# Minibinder mutations against a Bacillaceae flavin reductase family protein

The target is a flavin reductase family protein from Bacillaceae, or possibly one domain of it.

Target sequence: MQESFDSRFFRNACGQFLTGVAIVTTTGENGKPVGITANSFTSVSLGPPLILVSLDKKLGSYSAFMNSEGYTVHVLAEEQQELSGHFAKRGVDKFQELDYKEGLYHVPVISNALAVFECRVDQKVDVGDHTLLLGRVERVQINDPTRRP

Starting minibinder, 86 residues: DFQQLVKAEKEYKKAVKKGKGIKKAEKKVQKAVKNFKKSAKSKQMRGQAKQNQKILGRLFKGGKAPLALAVFSSFVEQMAYLLQNQ

This is the structural model for those sequences.
Amino acid sequence: MQESFDSRFFRNACGQFLTGVAIVTTTGENGKPVGITANSFTSVSLGPPLILVSLDKKLGSYSAFMNSEGYTVHVLAEEQQELSGHFAKRGVDKFQELDYKEGLYHVPVISNALAVFECRVDQKVDVGDHTLLLGRVERVQINDPTRRP
Amino acid sequence: DFQQLVKAEKEYKKAVKKGKGIKKAEKKVQKAVKNFKKSAKSKQMRGQAKQNQKILGRLFKGGKAPLALAVFSSFVEQMAYLLQNQ
């Protein structure tokens, strides 16, 4: 598993982003794990490695993302589609029965995601009813590259 | 249609550098992404085009041209990579 990376590895990891659906996690008050299903994610730069995630200001988790130093983007394999629906729900404890570990900035990292991008928040760009989080990618993983996203 | 992306990128880069014709160049970028999304054969390229279109629209409306150019340029480079590796 590669946890540090050069720009070719980052580009290959970005190639795993198939459908524009990702799970984005951060840490909330008192270290509470927070996560959403996001459908607005794109790369910005290969050097330095930068990505964007679009956050609806109406998200219940919005303040957690706005107050955290980091966030983590997860590309799911095709067999993990139930997890996408799970994180799209509101009002449930999304992490209660989920296998995850602590990553950079204390942000939860979901086990067995196809690709993982651990980011430091670089800029927050207000674009009306959404905020774009520009993230500097500090760790990238690809878990079993034979899987399909 | 990939060539339309490359052409739109060059024109947008010039417009951002000059500080003139930015809105016209943004319209060409939007059209190029829309056309590429329609013609792209892979689900991966269509999905990434859809995401790029959404984010660019927000950046254009917000007047964030330097960042929008970076986002679009990254998308063009990613599409070139995917096309060469398929």

The site on the target spans a helix and loop from R11 to G20, the stretch from N39 to L46, and a largely hydrophobic strand surface around V125, V127, H130 and L132. The binder meets it with helices 3 and 4 and their connecting loop. Every structure and binding outcome here is computed, and none is measured.

Each mutant is made from and compared with the working design, the best binder so far.

## Q48->N

Binder Q48, in helix 3, grazes target C14 and F17. The predicted interaction is essentially unaffected by shortening it, and the mutation is not kept. N48 brushes target G15, L18 and T19, apparently trading one marginal amide contact for another.

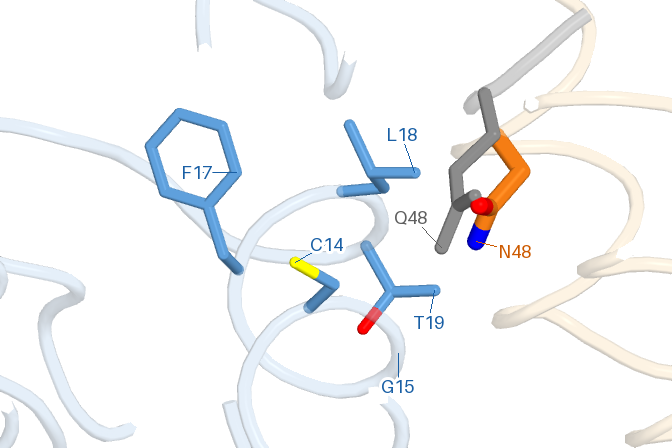
Q48->N near target C14, G15 and L18, with the old side chain gray, the new one orange and target residues blue. Each close-up shows one of several predicted models, with close polar atoms joined by dashes; only those that persist from model to model count as bonds in the text.

## L59->K

Binder L59, in helix 3, rests against target L132. With lysine in place, the binder is predicted to bind worse. K59 only skims target V127, while binder F60 takes over the L132 contact. A charge probably suits this hydrophobic surface poorly.

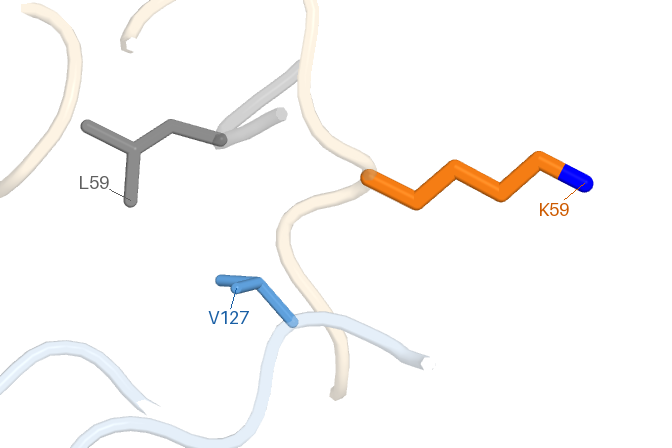
L59->K near target V127, with the old binder laid onto the new pose.

## K64->I and Q78->R

Binder K64, in the loop, lies against target V125, and Q78, in helix 4, lightly touches target R11, C14, G15 and S43. Against the working design, predicted binding is far worse. No reliable pose emerges. Arginine near target R11 could bring repulsion or crowding, but neither mutation is tested alone.

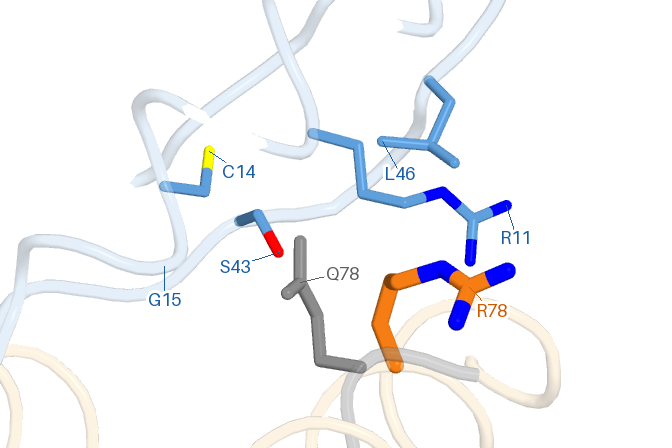
Q78->R near target R11, C14 and S43, laid onto the earlier design's pose.

## L59->F

An aromatic ring replaces the binder leucine that contacts target L132. Following this mutation, the binder is expected to bind far more weakly. It has no dependable placement on the target, suggesting that position 59 needs the right shape as well as hydrophobicity.

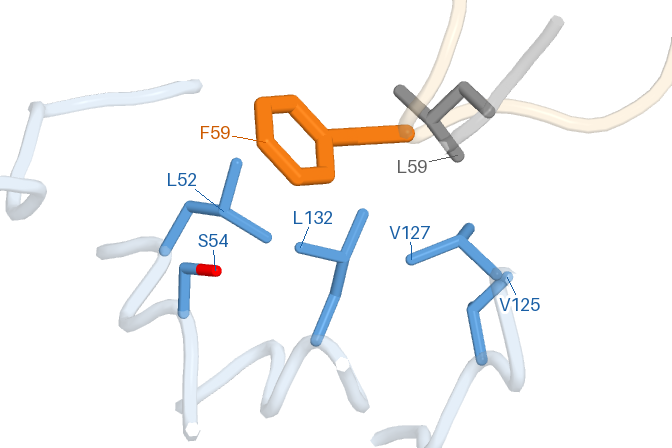
L59->F among target L52, V125, V127 and L132.

## Q4->E, K54->R, K64->Y and A70->R

Binder Q4, in helix 1, has no lasting target contact. K54 in helix 3 grazes target N39 and S40, K64 meets target V125, and A70 in helix 4 brushes target V44. The modelled interaction is about unchanged, so the starting design stays.

Y64 covers target V125 and V127 and hydrogen-bonds to the D126 backbone, while R70 leans on target V44. Binder Q51 loses its bond to the target S40 backbone, so gains and losses may cancel.

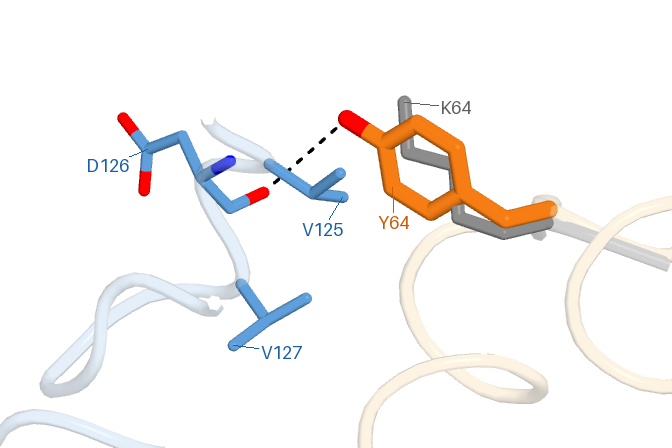
K64->Y beside target V125, D126 and V127.

## K43->M, A70->F, V71->N and S74->L

Binder K43 and A70 just reach target L18 and V44, respectively. In helix 4, V71 and S74 sit against target V44, and S74 hydrogen-bonds to target S43. With these mutations in place, predicted binding is far worse.

The pose is uncertain. Making position 71 polar while replacing the small hydroxyl side chain at 74 plausibly mismatches this surface, though any of the four mutations could contribute.

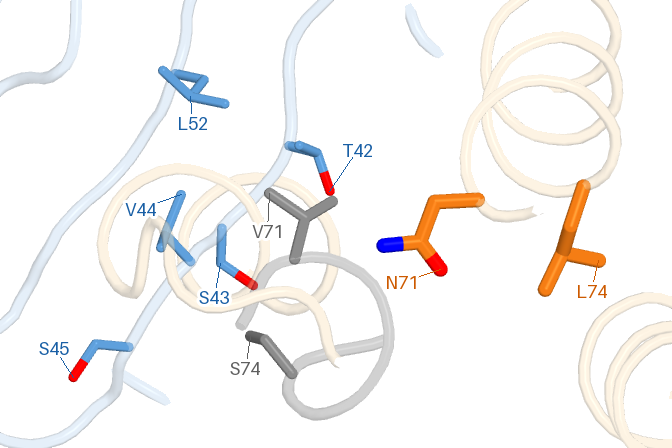
V71->N and S74->L near target S43 and V44, laid onto the earlier design's pose.

## K54->S, V71->T, E77->V and Y81->S

Binder K54 skims target N39 and S40, and V71 contacts target V44. Further along helix 4, E77 forms a salt bridge with target R11 and touches L46, while Y81 lies against target R11 and hydrogen-bonds to N12. Relative to the working design, this mutant is predicted to bind worse.

The salt bridge disappears and T71 makes only glancing contacts, although S81 hydrogen-bonds to target R11. Lost charge pairing and looser packing are both possible causes.

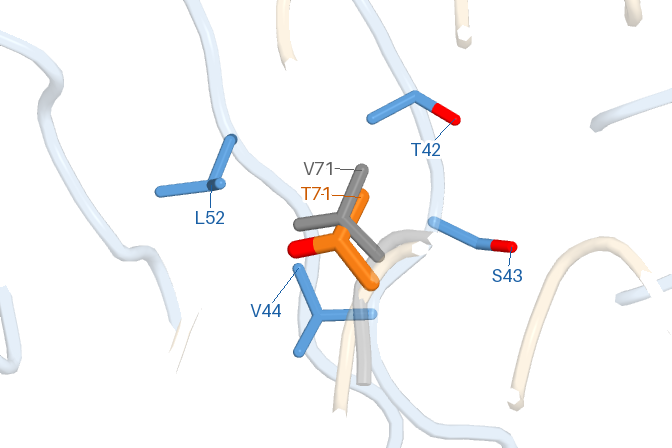
V71->T near target T42, S43, V44 and L52.

## R58->S, A70->G, V71->T and E77->D

Binder R58, in helix 3, lies on target V127 and H130 and hydrogen-bonds to the latter. A70 grazes target V44, V71 presses on it, and E77 pairs with target R11. Following these mutations, the binder is expected to bind far more weakly.

No trustworthy pose is available to explain this. Glycine, threonine and aspartate all favor helices less than the residues they replace, so helix 4 may be destabilized.

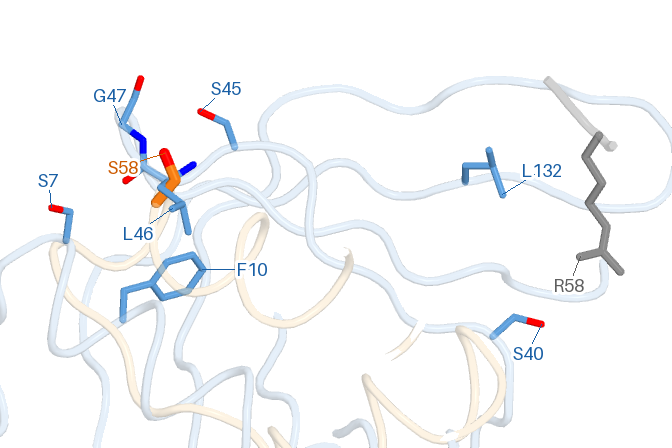
R58->S laid onto the earlier design's pose, with target residues including S40, L46 and L132.

## R58->M

This mutation changes only binder R58, the partner of target V127 and H130. The predicted interaction benefits, and the mutant becomes the working design. M58 settles against target S54 and H130, without the hydrogen bond. Removing a charge beside a largely nonpolar patch may be worth more than that bond.

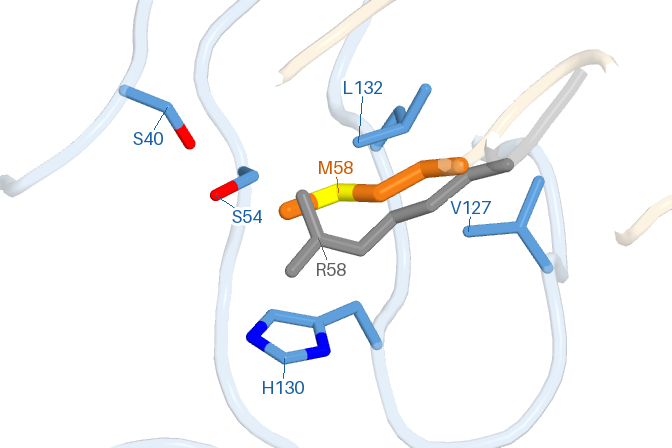
R58->M among target S54, V127, H130 and L132.

## I55->N and L67->Y

Binder I55, in helix 3, covers target S40, F41 and T42, and L67, in helix 4, contacts target V125. With both mutations in place, modelled binding is worse.

N55 hydrogen-bonds to target S40 but gives up the packing. Y67 reaches target Q123, V125 and L134, hydrogen-bonding to Q123. The loss of hydrophobic contact at 55 may outweigh these additions.

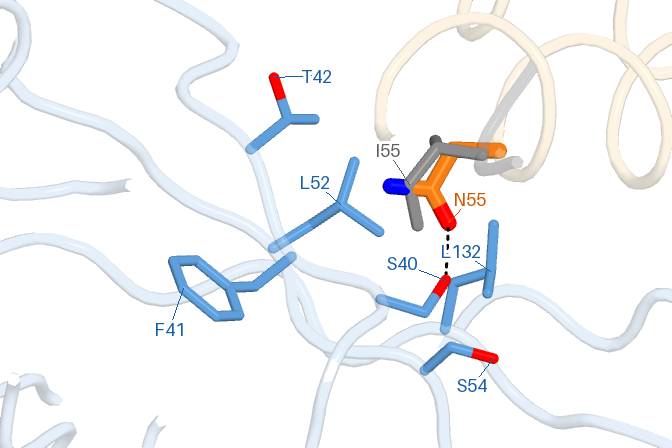
I55->N beside target S40, F41 and T42.

## M58->S and Y81->D

Binder M58 contacts target S54 and H130, while Y81 lies along target R11 and N12, hydrogen-bonding to N12. Predicted binding is about equivalent to that of the working design, which is retained.

S58 touches target V127, and D81 forms a salt bridge with target R11. The new charge pair may offset reduced packing, or both mutations may be nearly neutral.

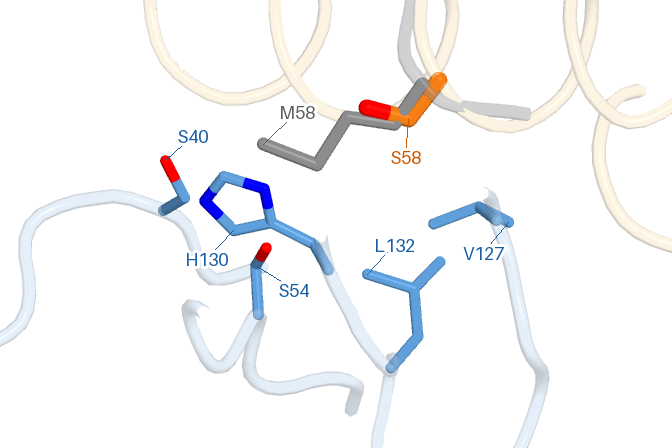
M58->S near target S54, V127 and H130.

## K54->R, M58->R, K64->Y and Q78->H

In the working design, binder K54 and Q78 hydrogen-bond to the target backbone at N39 and R11, respectively. M58 meets target S54 and H130, and K64 spans target V125 and V127. Following these mutations, the binder is predicted to bind more weakly.

R54 keeps its bond, Y64 adds one to the target D126 backbone, and H78 contacts target R11 and S43. R58 returns to target V127 and H130 and is a likely contributor, since it reverses a mutation that helps on its own.

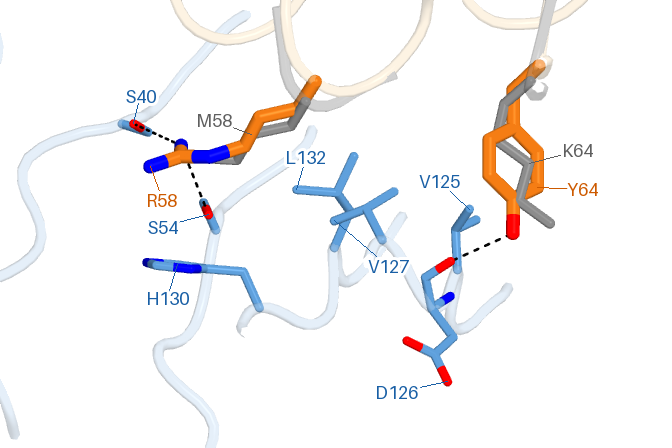
M58->R and K64->Y near target V125, D126, V127 and H130.

## Q51->H and Q78->N

Binder Q51, in helix 3, rests on target F41 and hydrogen-bonds to its backbone, while Q78 bonds to the target R11 backbone. The computed interaction suffers.

H51 shifts to target F17, T19 and G20, bonding to the G20 backbone, and N78 bonds to target R11 and S43. Leaving F41 may be costly, but the two effects cannot be separated.

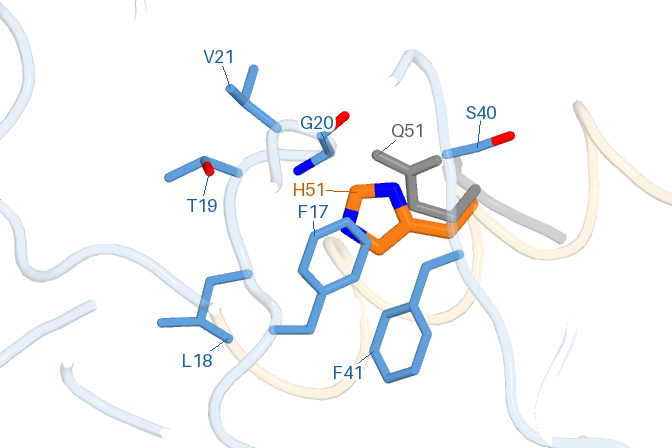
Q51->H among target F17, T19, G20 and F41.

## L59->I and Q78->F

Binder L59 sits on target L132, and Q78 engages the target R11 backbone. With this pair in place, the binder is expected to bind far worse. No convincing pose is found. Isoleucine branches closer to the backbone and phenylalanine cannot replace the amide's hydrogen bond, so either could disturb the fit.

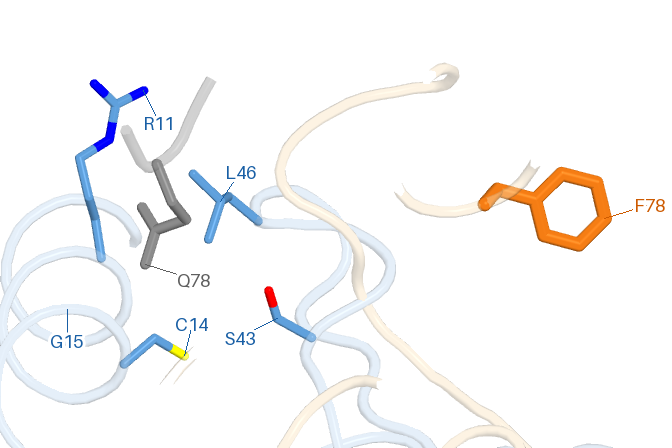
Q78->F near target R11, C14 and S43, laid onto the earlier design's pose.

## Q48->Y and Q78->D

Binder Q48 and Q78 hydrogen-bond to the target backbone at C14 and R11, respectively. Compared with the working design, predicted binding is worse.

Both new side chains bond to target S43 instead, and binder Q51 and K54 lose their bonds to the backbone of target F41 and N39. The serine contacts seem a poor substitute for this backbone network.

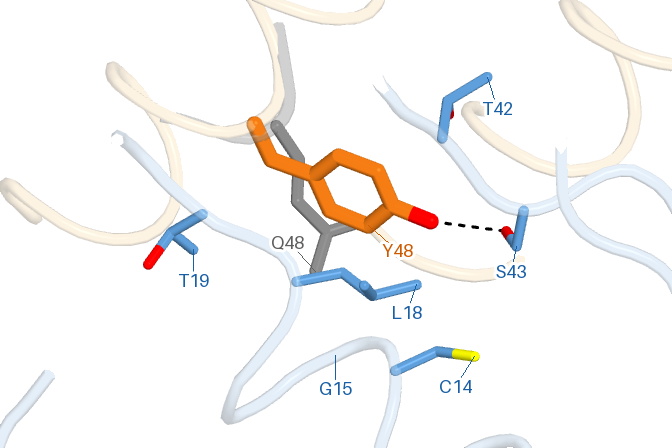
Q48->Y near target C14, G15 and S43.

## K54->R and A70->M

Binder K54 bonds to the target N39 backbone, and A70 scarcely reaches target V44. Following these mutations, the binder is predicted to bind more strongly, and both join M58 in the working design.

R54 engages the side chain of target N39 as well as its backbone, and M70 fits against target V44. Arginine's extra hydrogen-bond donors and methionine's longer nonpolar reach could each help.

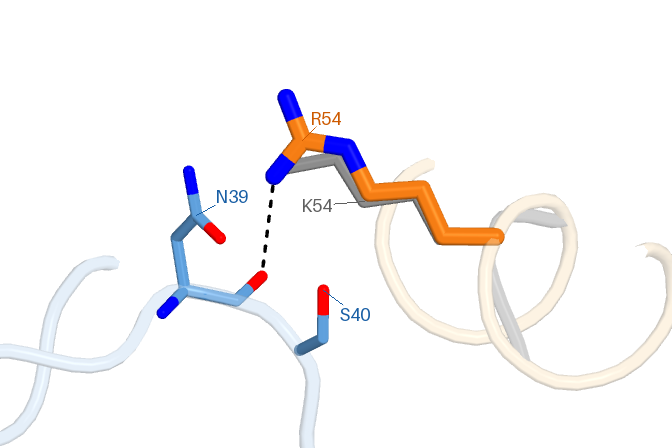
K54->R beside target N39 and S40.

## Q51->F and R54->G

Binder Q51 now bonds to the target G20 backbone and touches F41, while R54 holds target N39. The predicted interaction suffers greatly.

F51 lies on target S40, F41 and T42 without hydrogen bonding, G54 makes no steady contact, and binder Q48 loses its bonds to the backbone of target C14 and G15. Packing apparently cannot replace these polar contacts, and glycine may also loosen helix 3.

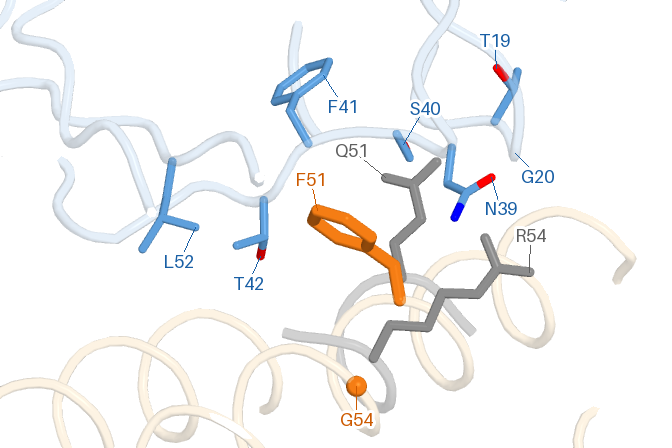
Q51->F and R54->G near target G20, N39, S40 and F41.

## Q51->K, G62->Y, K64->Y and Q78->N

Binder Q51 contacts target G20 and F41, while G62, in helix 3, has no stable partner. K64 touches target V125, and Q78 rests on target C14. With these mutations in place, predicted binding is better, and all four are kept.

K51 lies along target T19, G20 and F41 and bonds to the G20 and N39 backbones. Y62 covers target V127 and G128, Y64 spans target V125 to V127 with a bond to the D126 backbone, and N78 bonds to target S43. Lysine plausibly suits the backbone carbonyls, and the rings the valine surface. No single mutation can be credited, and Y64 and N78 also occur in mutants that bring no gain.

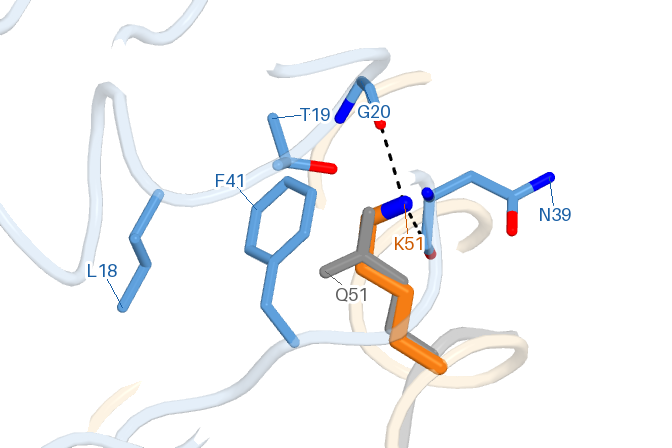
Q51->K among target T19, G20, N39 and F41.

## The design with Q51->K, K54->R, R58->M, G62->Y, K64->Y, A70->M and Q78->N

Best design overall: DFQQLVKAEKEYKKAVKKGKGIKKAEKKVQKAVKNFKKSAKSKQMRGQAKKNQRILGMLFKYGYAPLALMVFSSFVENMAYLLQNQ

Its predicted binding is far better than that of the starting design, and its interface is modelled with confidence.

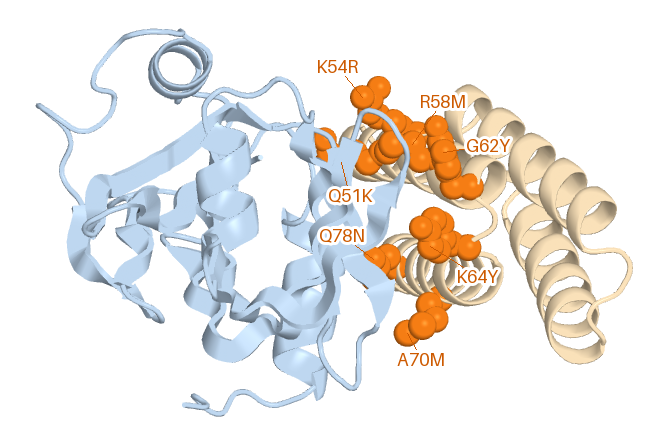
The final complex, with the target pale blue, the binder pale orange and side chains that differ from the start as orange spheres.

## What the predictions favor

In binder helix 3, the predictions favor hydrogen-bond donors: Q44 and Q48 toward the target backbone from C14 to Q16, and K51 and R54 toward target G20, N39 and S40. Beside them, nonpolar I55, M58 and L59 cover target F41, L52, V127 and L132, with Y62, Y64 and L67 extending the packing over target V125 to G128. Only the gain from M58 is shown in isolation.

Along helix 4, they favor nonpolar M70 and V71 against target V44, compact polar S74 and N78 at target S43, and acidic E77 opposite target R11. Binder Y81 contacts target N12, though this position appears more tolerant.

The predictions disfavor lysine or phenylalanine at binder position 59 and arginine at 58. On the less certain evidence of combined mutations, they also argue against polar residues at 55 and 71, rings at 48 and 51, glycine at 54 and 70, and bulky side chains at 74 and 78.